The target is a CsbD family protein from Saccharibacillus: METKVIKGRWNQTQHEAKKQWSKLTEADLAYIDGEKDRLIEKVRERYGHDAEAAELEYKSWASALTTGGNR

The starting antibody Fv, numbered sequentially along its heavy chain (HC) and light chain (LC), is: VH: QVQLVQSGAEVKKPGASVKVSCKGSGYTFDISFMHWVRQAPGQRLEWIGEIDPEYGETKYNQKFKGRVTLTVDISASTAYMELSSLRSEDTAVYYCARVRGRFWLSSDVIWGQGTLVTVSS VL: DVVMTQSPLSLPVTPGEPASISCRSSQSLLNSNGLNFLNWYLQKPGQSPQLLIRGAPVRASGVPDRFSGSGSGTDFTLKISRVEAEDVGVYYCMQVLQFPPTFGQGTKVEIK

Modelled complex:
């Protein structure tokens, strides 16, 4: 649900993504276009994360968008 | 590089208030949540509250029951924590912590150097 | 509030030997997506806390691989495979699932 909903609502959710990952550029956000694998790709590039760290950040961020905010 | 620099140590009497500042640099201040945590001598770390600088929205640990106020000055890239009606039990080191986005789990949290607040008669 | 309980509270170690720290929560920290909302921090003497581990096993950037985290639900463990002198300080677990976020008592690791 989260990935499909995020993709379908990218215009609305990309501000939240920029809030989470402020190193993402406007060009990065356009490239991502709500695709999980592209978001993880750019997060890894901009932050120097390994796959495990980027996946954790994505899953926790996406989970909060669908459930009204875990801490 | 992300950096949080806090104001200097404070000595206060019971019943007074204290306002601790936390200046952020090296990141986009207005879209990162600022959290406040304290540590009394020999005690565990204790979460005080958070503020979203973008909208000014706050959330507080109910333990403080309206004694704490978190604010920001975006133009100065500075967050403030004010604690009123001070008691000796409020003697602690107060930390600001920048959380990227909304959530501790998804962030590489950066802490300020701490501000010692001493409350004594 | 979710109560976090660490064991032991004091852990004297010989350099080069392993160390293990337990953290137990009063409620499950496992969410419906299979994530454990538990972080580990180290506070070295005279310093602010620094992040070691996120989400139970995920090391923070720059943290040596001698540090590892494990566990799920209510029981979590931090292990140091070979303790070095620079590892001394107080280790805290922190739950970040339920409001308010809460910390364990701390485990003081020191060289004996």
């Amino acid at each position: 649900m989260e990935t499909k909903v995020i993709k379908g609502r990218w215009n609305q959710t990309q501000h939240e993504a920029k809030k989470q990952w402020s190193k993402l550029t406007e060009a990065d956000l356009a490239y991502i276009d709500g695709e999980k694998d592209r978001l993880i790709e750019k997060v890894r590039e901009r932050y120097g994360h390994d796959a495990e760290a980027a996946e954790l950040e994505y899953k926790s961020w996406a989970s909060a968008l669908t459930t009204g905010g875990n801490r | 590089q992300v950096q949080l620099v806090q104001s200097g140590a404070e000595v206060k009497k019971p019943g007074a208030s204290v306002k601790v500042s936390c200046k952020g640099s090296g990141y986009t201040f207005d879209i990162s949540f600022m959290h406040w945590v304290r540590q009394a001598p020999g005690q565990r770390l204790e979460w005080i509250g958070e503020i979203d600088p973008e909208y000014g929205e706050t959330k507080y640990n109910q333990k403080f029951k309206g004694r704490v106020t978190l604010t920001v000055d975006i133009s100065a890239s500075t967050a403030y924590m004010e604690l009123s009606s001070l008691r000796s039990e409020d003697t602690a080191v107060y930390y600001c912590a920048r959380v990227r986005g909304r959530f501790w789990l998804s962030s590489d949290v950066i802490w300020g150097q701490g501000t010692l607040v001493t409350v004594s008669s | 509030d979710v109560v976090m309980t660490q064991s032991p509270l004091s852990l004297p170690v010989t350099p080069g030997e392993p160390a293990s720290i337990s953290c137990r929560s009063s409620q499950s920290l496992l969410n419906s997506n299979g994530l454990n909302f538990l972080n580990w921090y180290l506070q070295k003497p005279g310093q602010s806390p620094q992040l070691l581990i996120r989400g139970a096993p995920v090391r923070a950037s720059g943290v040596p691989d001698r540090f590892s985290g494990s566990g799920s639900g209510t029981d979590f463990t931090l292990k140091i495979s070979r303790v070095e002198a620079e590892d001394v300080g107080v280790y805290y677990c922190m739950q970040v699932l339920q409001f308010p976020p809460t910390f364990g008592q701390g485990t003081k690791v020191e060289i004996k």

All structures and binding changes here are a computational model's predictions, not laboratory observations.

Is the HC G101S variant's predicted binding stronger or weaker than the start's? Weaker. HC G101, in CDR-H3, only grazes target K19 and Q20 (residues without HC or LC are the target's). The serine variant cannot be placed reliably, so perhaps the loop needs glycine's small size or flexibility. The start remains the reference, the best design so far, on which each step builds.

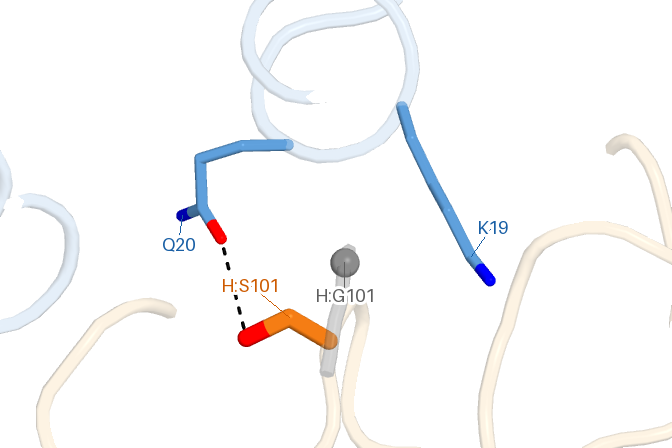
HC G101S beside K19 and Q20, with the old side chain gray, the new one orange and target residues blue. These views use one predicted model apiece and draw its polar contacts as dashes; the description keeps to bonds found in a majority of the models.

Suppose HC K59R is swapped in. Would that be a predicted upgrade? No, more of a wash. In CDR-H2, the lysine sits near the similarly positive R71. Arginine keeps that charge and rests against N70, while LC F37 loses its own N70 contact. The trade seems even, and the reference stands.

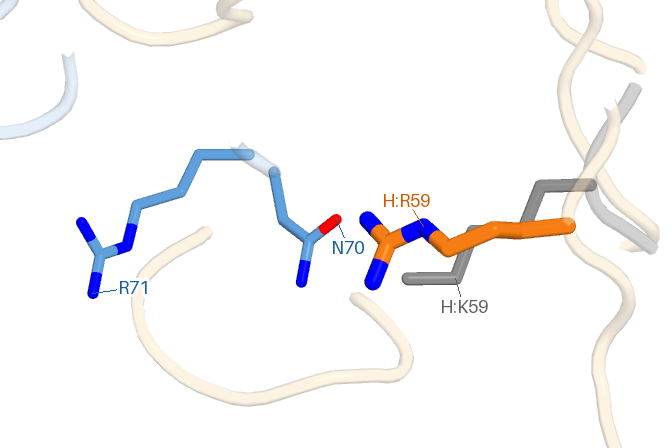
HC K59R with target N70 and R71.

Does HC D52Y/E54Y/R102D damage modelled binding? It does, severely. In CDR-H2, HC D52 and HC E54 form salt bridges with K19, and the latter also hydrogen-bonds to H15. In CDR-H3, HC R102 pairs with E16. The variant has no dependable pose, plausibly because the tyrosines leave K19 without its acidic partners and the aspartate faces a like charge. No single swap can be blamed, and none is kept.

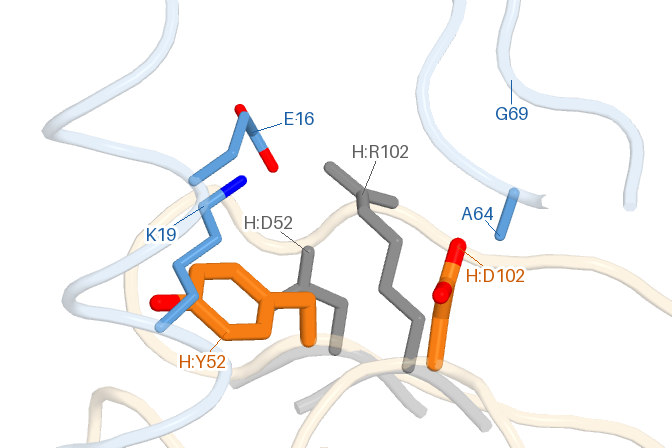
HC R102D and HC D52Y with target E16, K19, A64 and G69.

Which direction does predicted binding move with HC I31D? Downward. The CDR-H1 isoleucine lies against K19 and S22, whereas aspartate hardly reaches K19. HC R100 also loses its backbone hydrogen bond to Q20. An acid near a lysine looks attractive, but no salt bridge forms to offset these losses, so isoleucine stays.

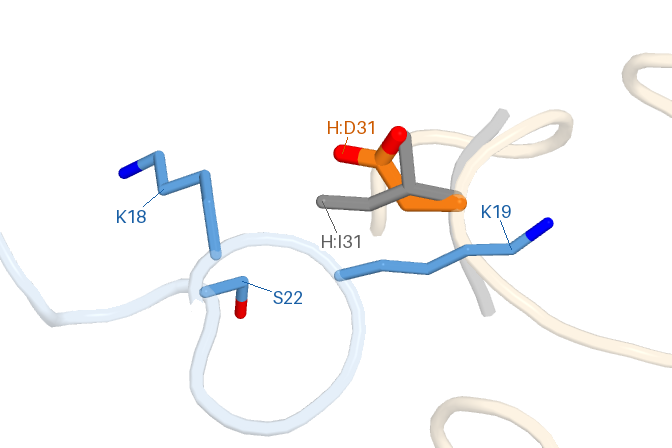
HC I31D with target K18, K19 and S22.

Does HC S106H improve computed binding, or is it a liability? It is a major liability. This CDR-H3 serine hydrogen-bonds to Q20 through both backbone and side chain and sits against E57. With histidine, no convincing complex emerges. Its rigid ring may fit poorly between the target's helices, and the swap is dropped.

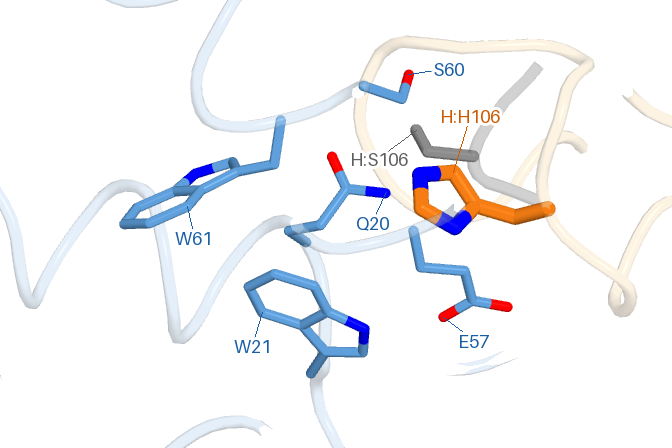
HC S106H with target Q20, W21, E57, S60 and W61.

Is the HC R100N variant expected to bind more strongly or more weakly? Neither; about equally. The CDR-H3 arginine hydrogen-bonds to Q20, leans on Q20 and Y47, and forms a salt bridge with E57. Asparagine keeps only a hydrogen bond to the Q20 backbone, which suggests that arginine's longer reach brings little net benefit here. The reference is unchanged.

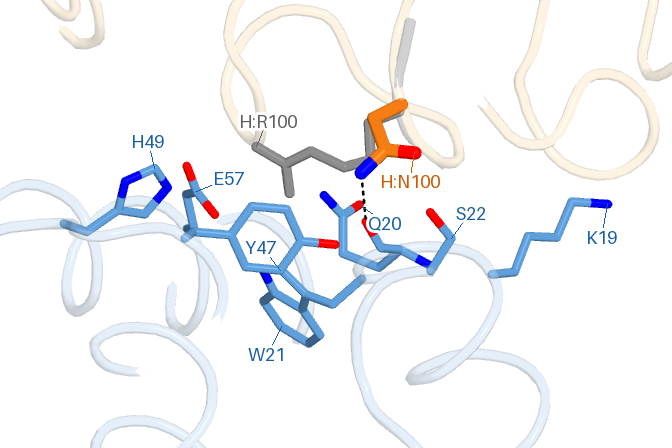
HC R100N with target residues including Q20, Y47 and E57.

Suppose HC G101I/S106I and LC V58I go in together. Is that an upgrade for predicted binding? No, a steep downgrade. The swaps replace the glycine beside K19 and Q20, the serine bonded to Q20, and a CDR-L2 valine nestled against E52, A53 and L56. Each adds bulk, so crowding is plausible, but the pose is too uncertain to say where. All are discarded.

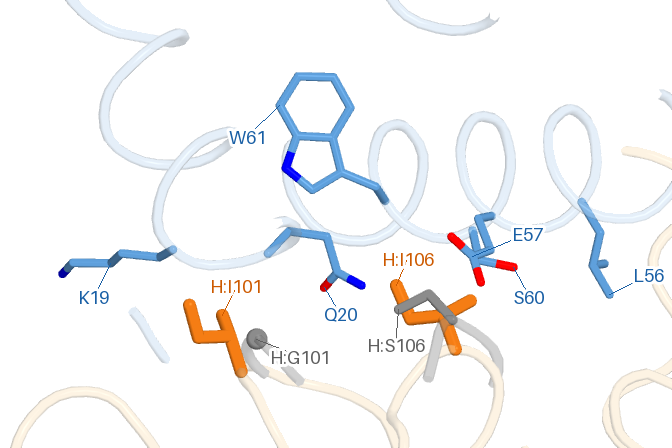
HC S106I and HC G101I with target K19, Q20, L56, E57, S60 and W61.

Does LC G55S harm binding in the model? It does; binding suffers badly. This CDR-L2 glycine only brushes L56, and the variant has no trustworthy placement, so contacts do not explain the size of the loss. There may be no room for a side chain, or the turn may need glycine's backbone freedom. Glycine stays.

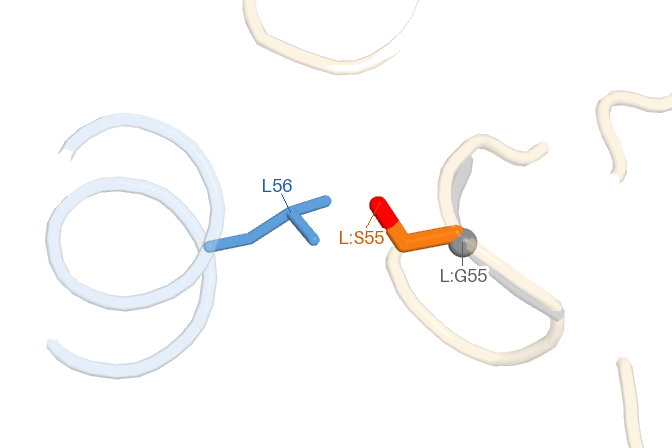
LC G55S, laid onto the reference's pose, beside target L56.

Which way does computed binding move with HC R102H? Nowhere; it stays about flat. Arginine pairs with E16 but lies near the positive K19. Histidine hydrogen-bonds to E16 and R71 and rests against the latter, while the backbone bonds from HC R100 to Q20 and from LC V96 to R71 disappear. Gains and losses apparently cancel, and the reference holds.

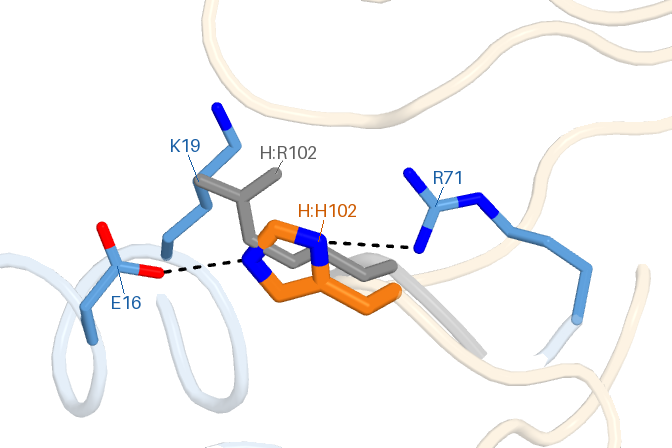
HC R102H with target E16, K19 and R71.

Does HC I31N/S106I with LC F37Y improve predicted binding, or is it a liability? Neither; it is neutral. HC N31 loosens the contact with K19 and S22, and in CDR-L1, LC Y37 meets R71 where phenylalanine met N70. HC I106 trades serine's hydrogen bonds for packing against Q20, L56, E57, S60 and W61, so a larger side chain can fit there. Opposing effects may be hidden in this step, which is not carried forward.

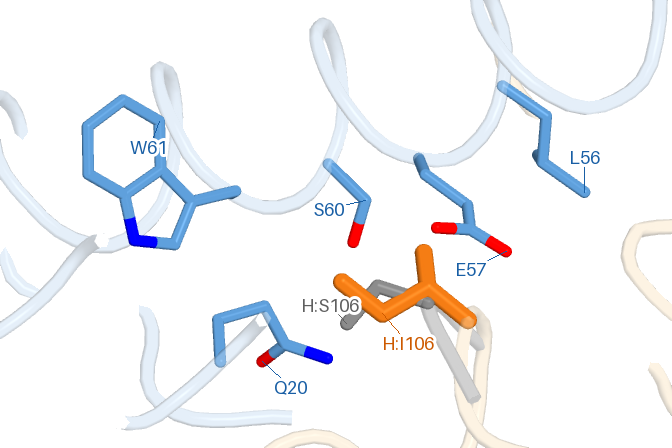
HC S106I with target Q20, L56, E57, S60 and W61.

Which word fits the HC R100S variant's modelled binding: stronger or weaker? Stronger. Serine keeps the hydrogen bond to the Q20 backbone and gives up Y47 and E57, while LC V96 lets go of R71. Asparagine kept the same bond without a gain, so the contacts do not explain the improvement. This variant becomes the reference.

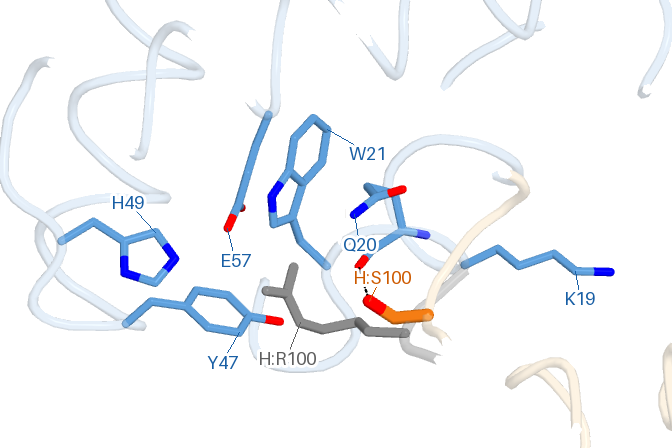
HC R100S with target residues including Q20, Y47 and E57.

Suppose HC S100Y/L105H/S106T is swapped in. Would the model call that an upgrade? No, a large downgrade. In the reference, both serines hydrogen-bond to Q20, and HC L105 lies against L56 and S60. The variant finds no reliable pose. Bulk near Q20 or a polar ring in place of leucine could be responsible, but the step cannot separate them, and none is kept.

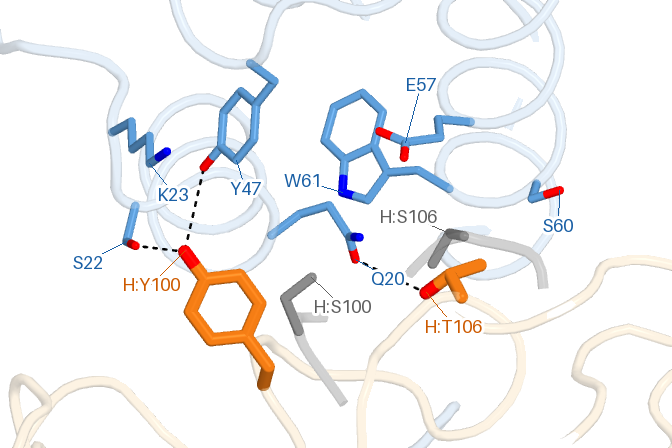
HC S106T and HC S100Y with target residues including Q20, Y47, E57 and W61.

Does LC F37Y on its own damage predicted binding? It doesn't; binding improves. In this reference the phenylalanine merely skims S63, while tyrosine settles against R71. Nearby, LC N33 gains packing with S63 and LC L35 with L56, although HC S100 loses its Q20 bond. The hydroxyl-bearing ring may help seat CDR-L1 as a whole. The swap joins HC R100S in the reference.

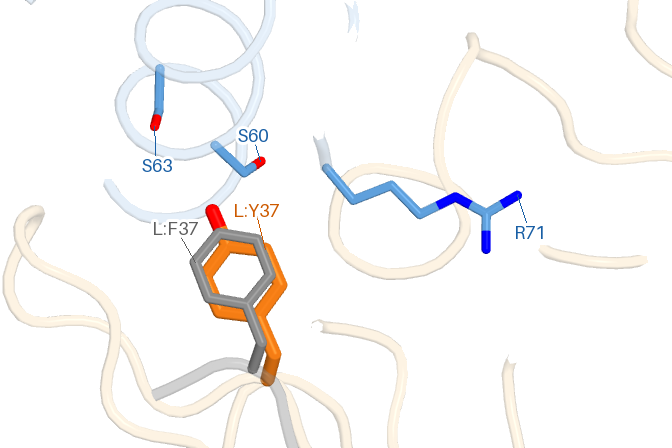
LC F37Y with target S60, S63 and R71.

Which direction is binding expected to move with LC R54D? Sharply downward. This framework arginine lies along L56 and E57 and forms a salt bridge with E57. Aspartate is shorter and would face that glutamate with a like charge, a likely reason the variant has no credible pose. Arginine stays.

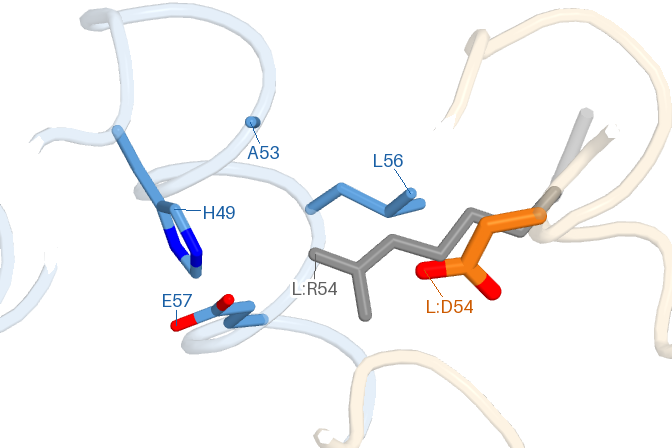
LC R54D with target H49, A53, L56 and E57.

Does LC F99L improve modelled binding, or hurt it? Neither; it is neutral. The CDR-L3 phenylalanine scarcely meets R71. Leucine makes closer contact, and HC R102 gains a hydrogen bond to the G69 backbone, but LC Y37 loses R71. Contacts around the target's tail seem merely redistributed, and the reference stands.

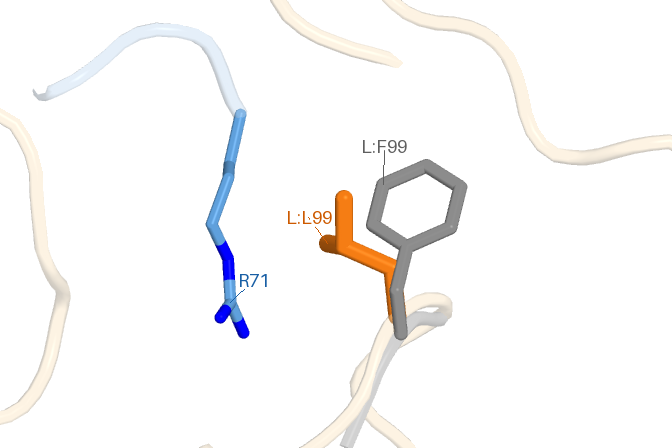
LC F99L with target R71.

Is predicted binding stronger or weaker with HC E54D/Y55W and LC L97V? Weaker. HC D54 keeps the K19 salt bridge but loses glutamate's hydrogen bond and packing with H15, perhaps because it is shorter. HC W55 only grazes K19, LC V97 loses leucine's faint touch on R71, and HC F33 comes away from K19. The cost cannot be assigned to one swap, and all are dropped.

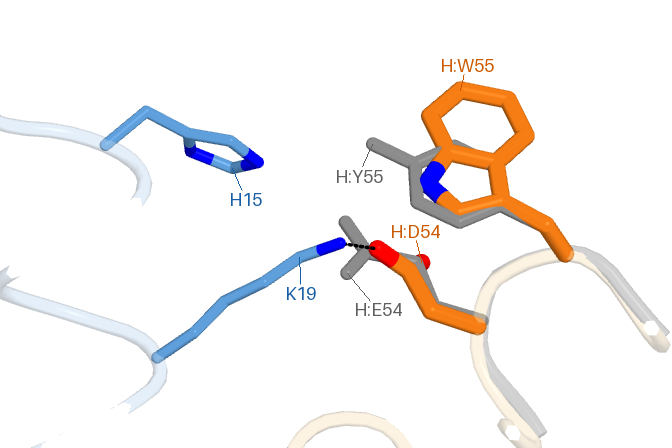
HC E54D/Y55W with target H15 and K19.

Suppose HC S100R/F103A and LC F99L go in together. Would that be a predicted upgrade? Yes, an upgrade. The restored HC R100 hydrogen-bonds to Q20, rests on Y47 and pairs with E57, where serine had only light contact with K19 and Q20. In CDR-H3, HC A103 gives up phenylalanine's packing with A64, G69 and R71 and just brushes S60 and A64. LC L99 has no steady contact, and HC E50 loses its salt bridge to R71. Removing the ring may let the loop seat its arginine better, but no swap can take the credit alone. This variant becomes the reference.

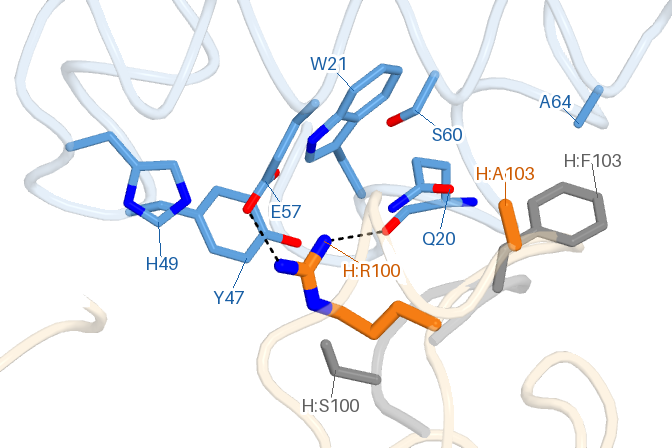
HC S100R/F103A with target residues including Q20, Y47, E57, S60 and A64.

The best design overall differs from the start by HC F103A and LC F37Y/F99L. It is predicted to bind far better than the start, with moderate confidence in its modelled interface: VH: QVQLVQSGAEVKKPGASVKVSCKGSGYTFDISFMHWVRQAPGQRLEWIGEIDPEYGETKYNQKFKGRVTLTVDISASTAYMELSSLRSEDTAVYYCARVRGRAWLSSDVIWGQGTLVTVSS VL: DVVMTQSPLSLPVTPGEPASISCRSSQSLLNSNGLNYLNWYLQKPGQSPQLLIRGAPVRASGVPDRFSGSGSGTDFTLKISRVEAEDVGVYYCMQVLQLPPTFGQGTKVEIK

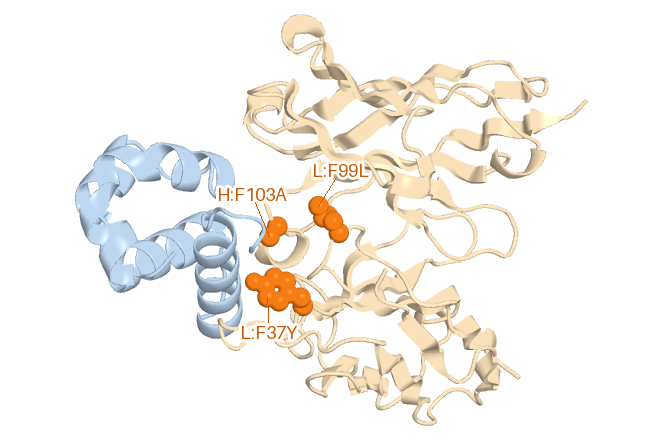
The whole final complex, with the target pale blue, the binder pale orange and side chains that differ from the start as orange spheres.

The predictions favor a binder that grips the target's helices. Around K19, they favor acids at HC 52 and HC 54, with glutamate at the latter reaching H15, and hydrophobic side chains at HC 31 and HC 33. E16 takes arginine or histidine at HC 102. Q20 is held by hydrogen bonds from HC S106 and from HC 100, where the choice of serine or arginine seems to depend on the surrounding swaps.

Along the stretch from E52 to S63, the predictions favor a positive LC R54 facing E57, aliphatic packing from HC L105, LC L35 and LC V58, and hydrogen bonds from LC N31 and LC N33. Tyrosine is preferred to phenylalanine at LC 37, though individual contacts with N70 and R71 appear expendable. The changes to avoid are side chains in place of HC G101 or LC G55, histidine at HC 106, aspartate at HC 31 or LC 54, and stripping the charged partners from K19 and E16 together.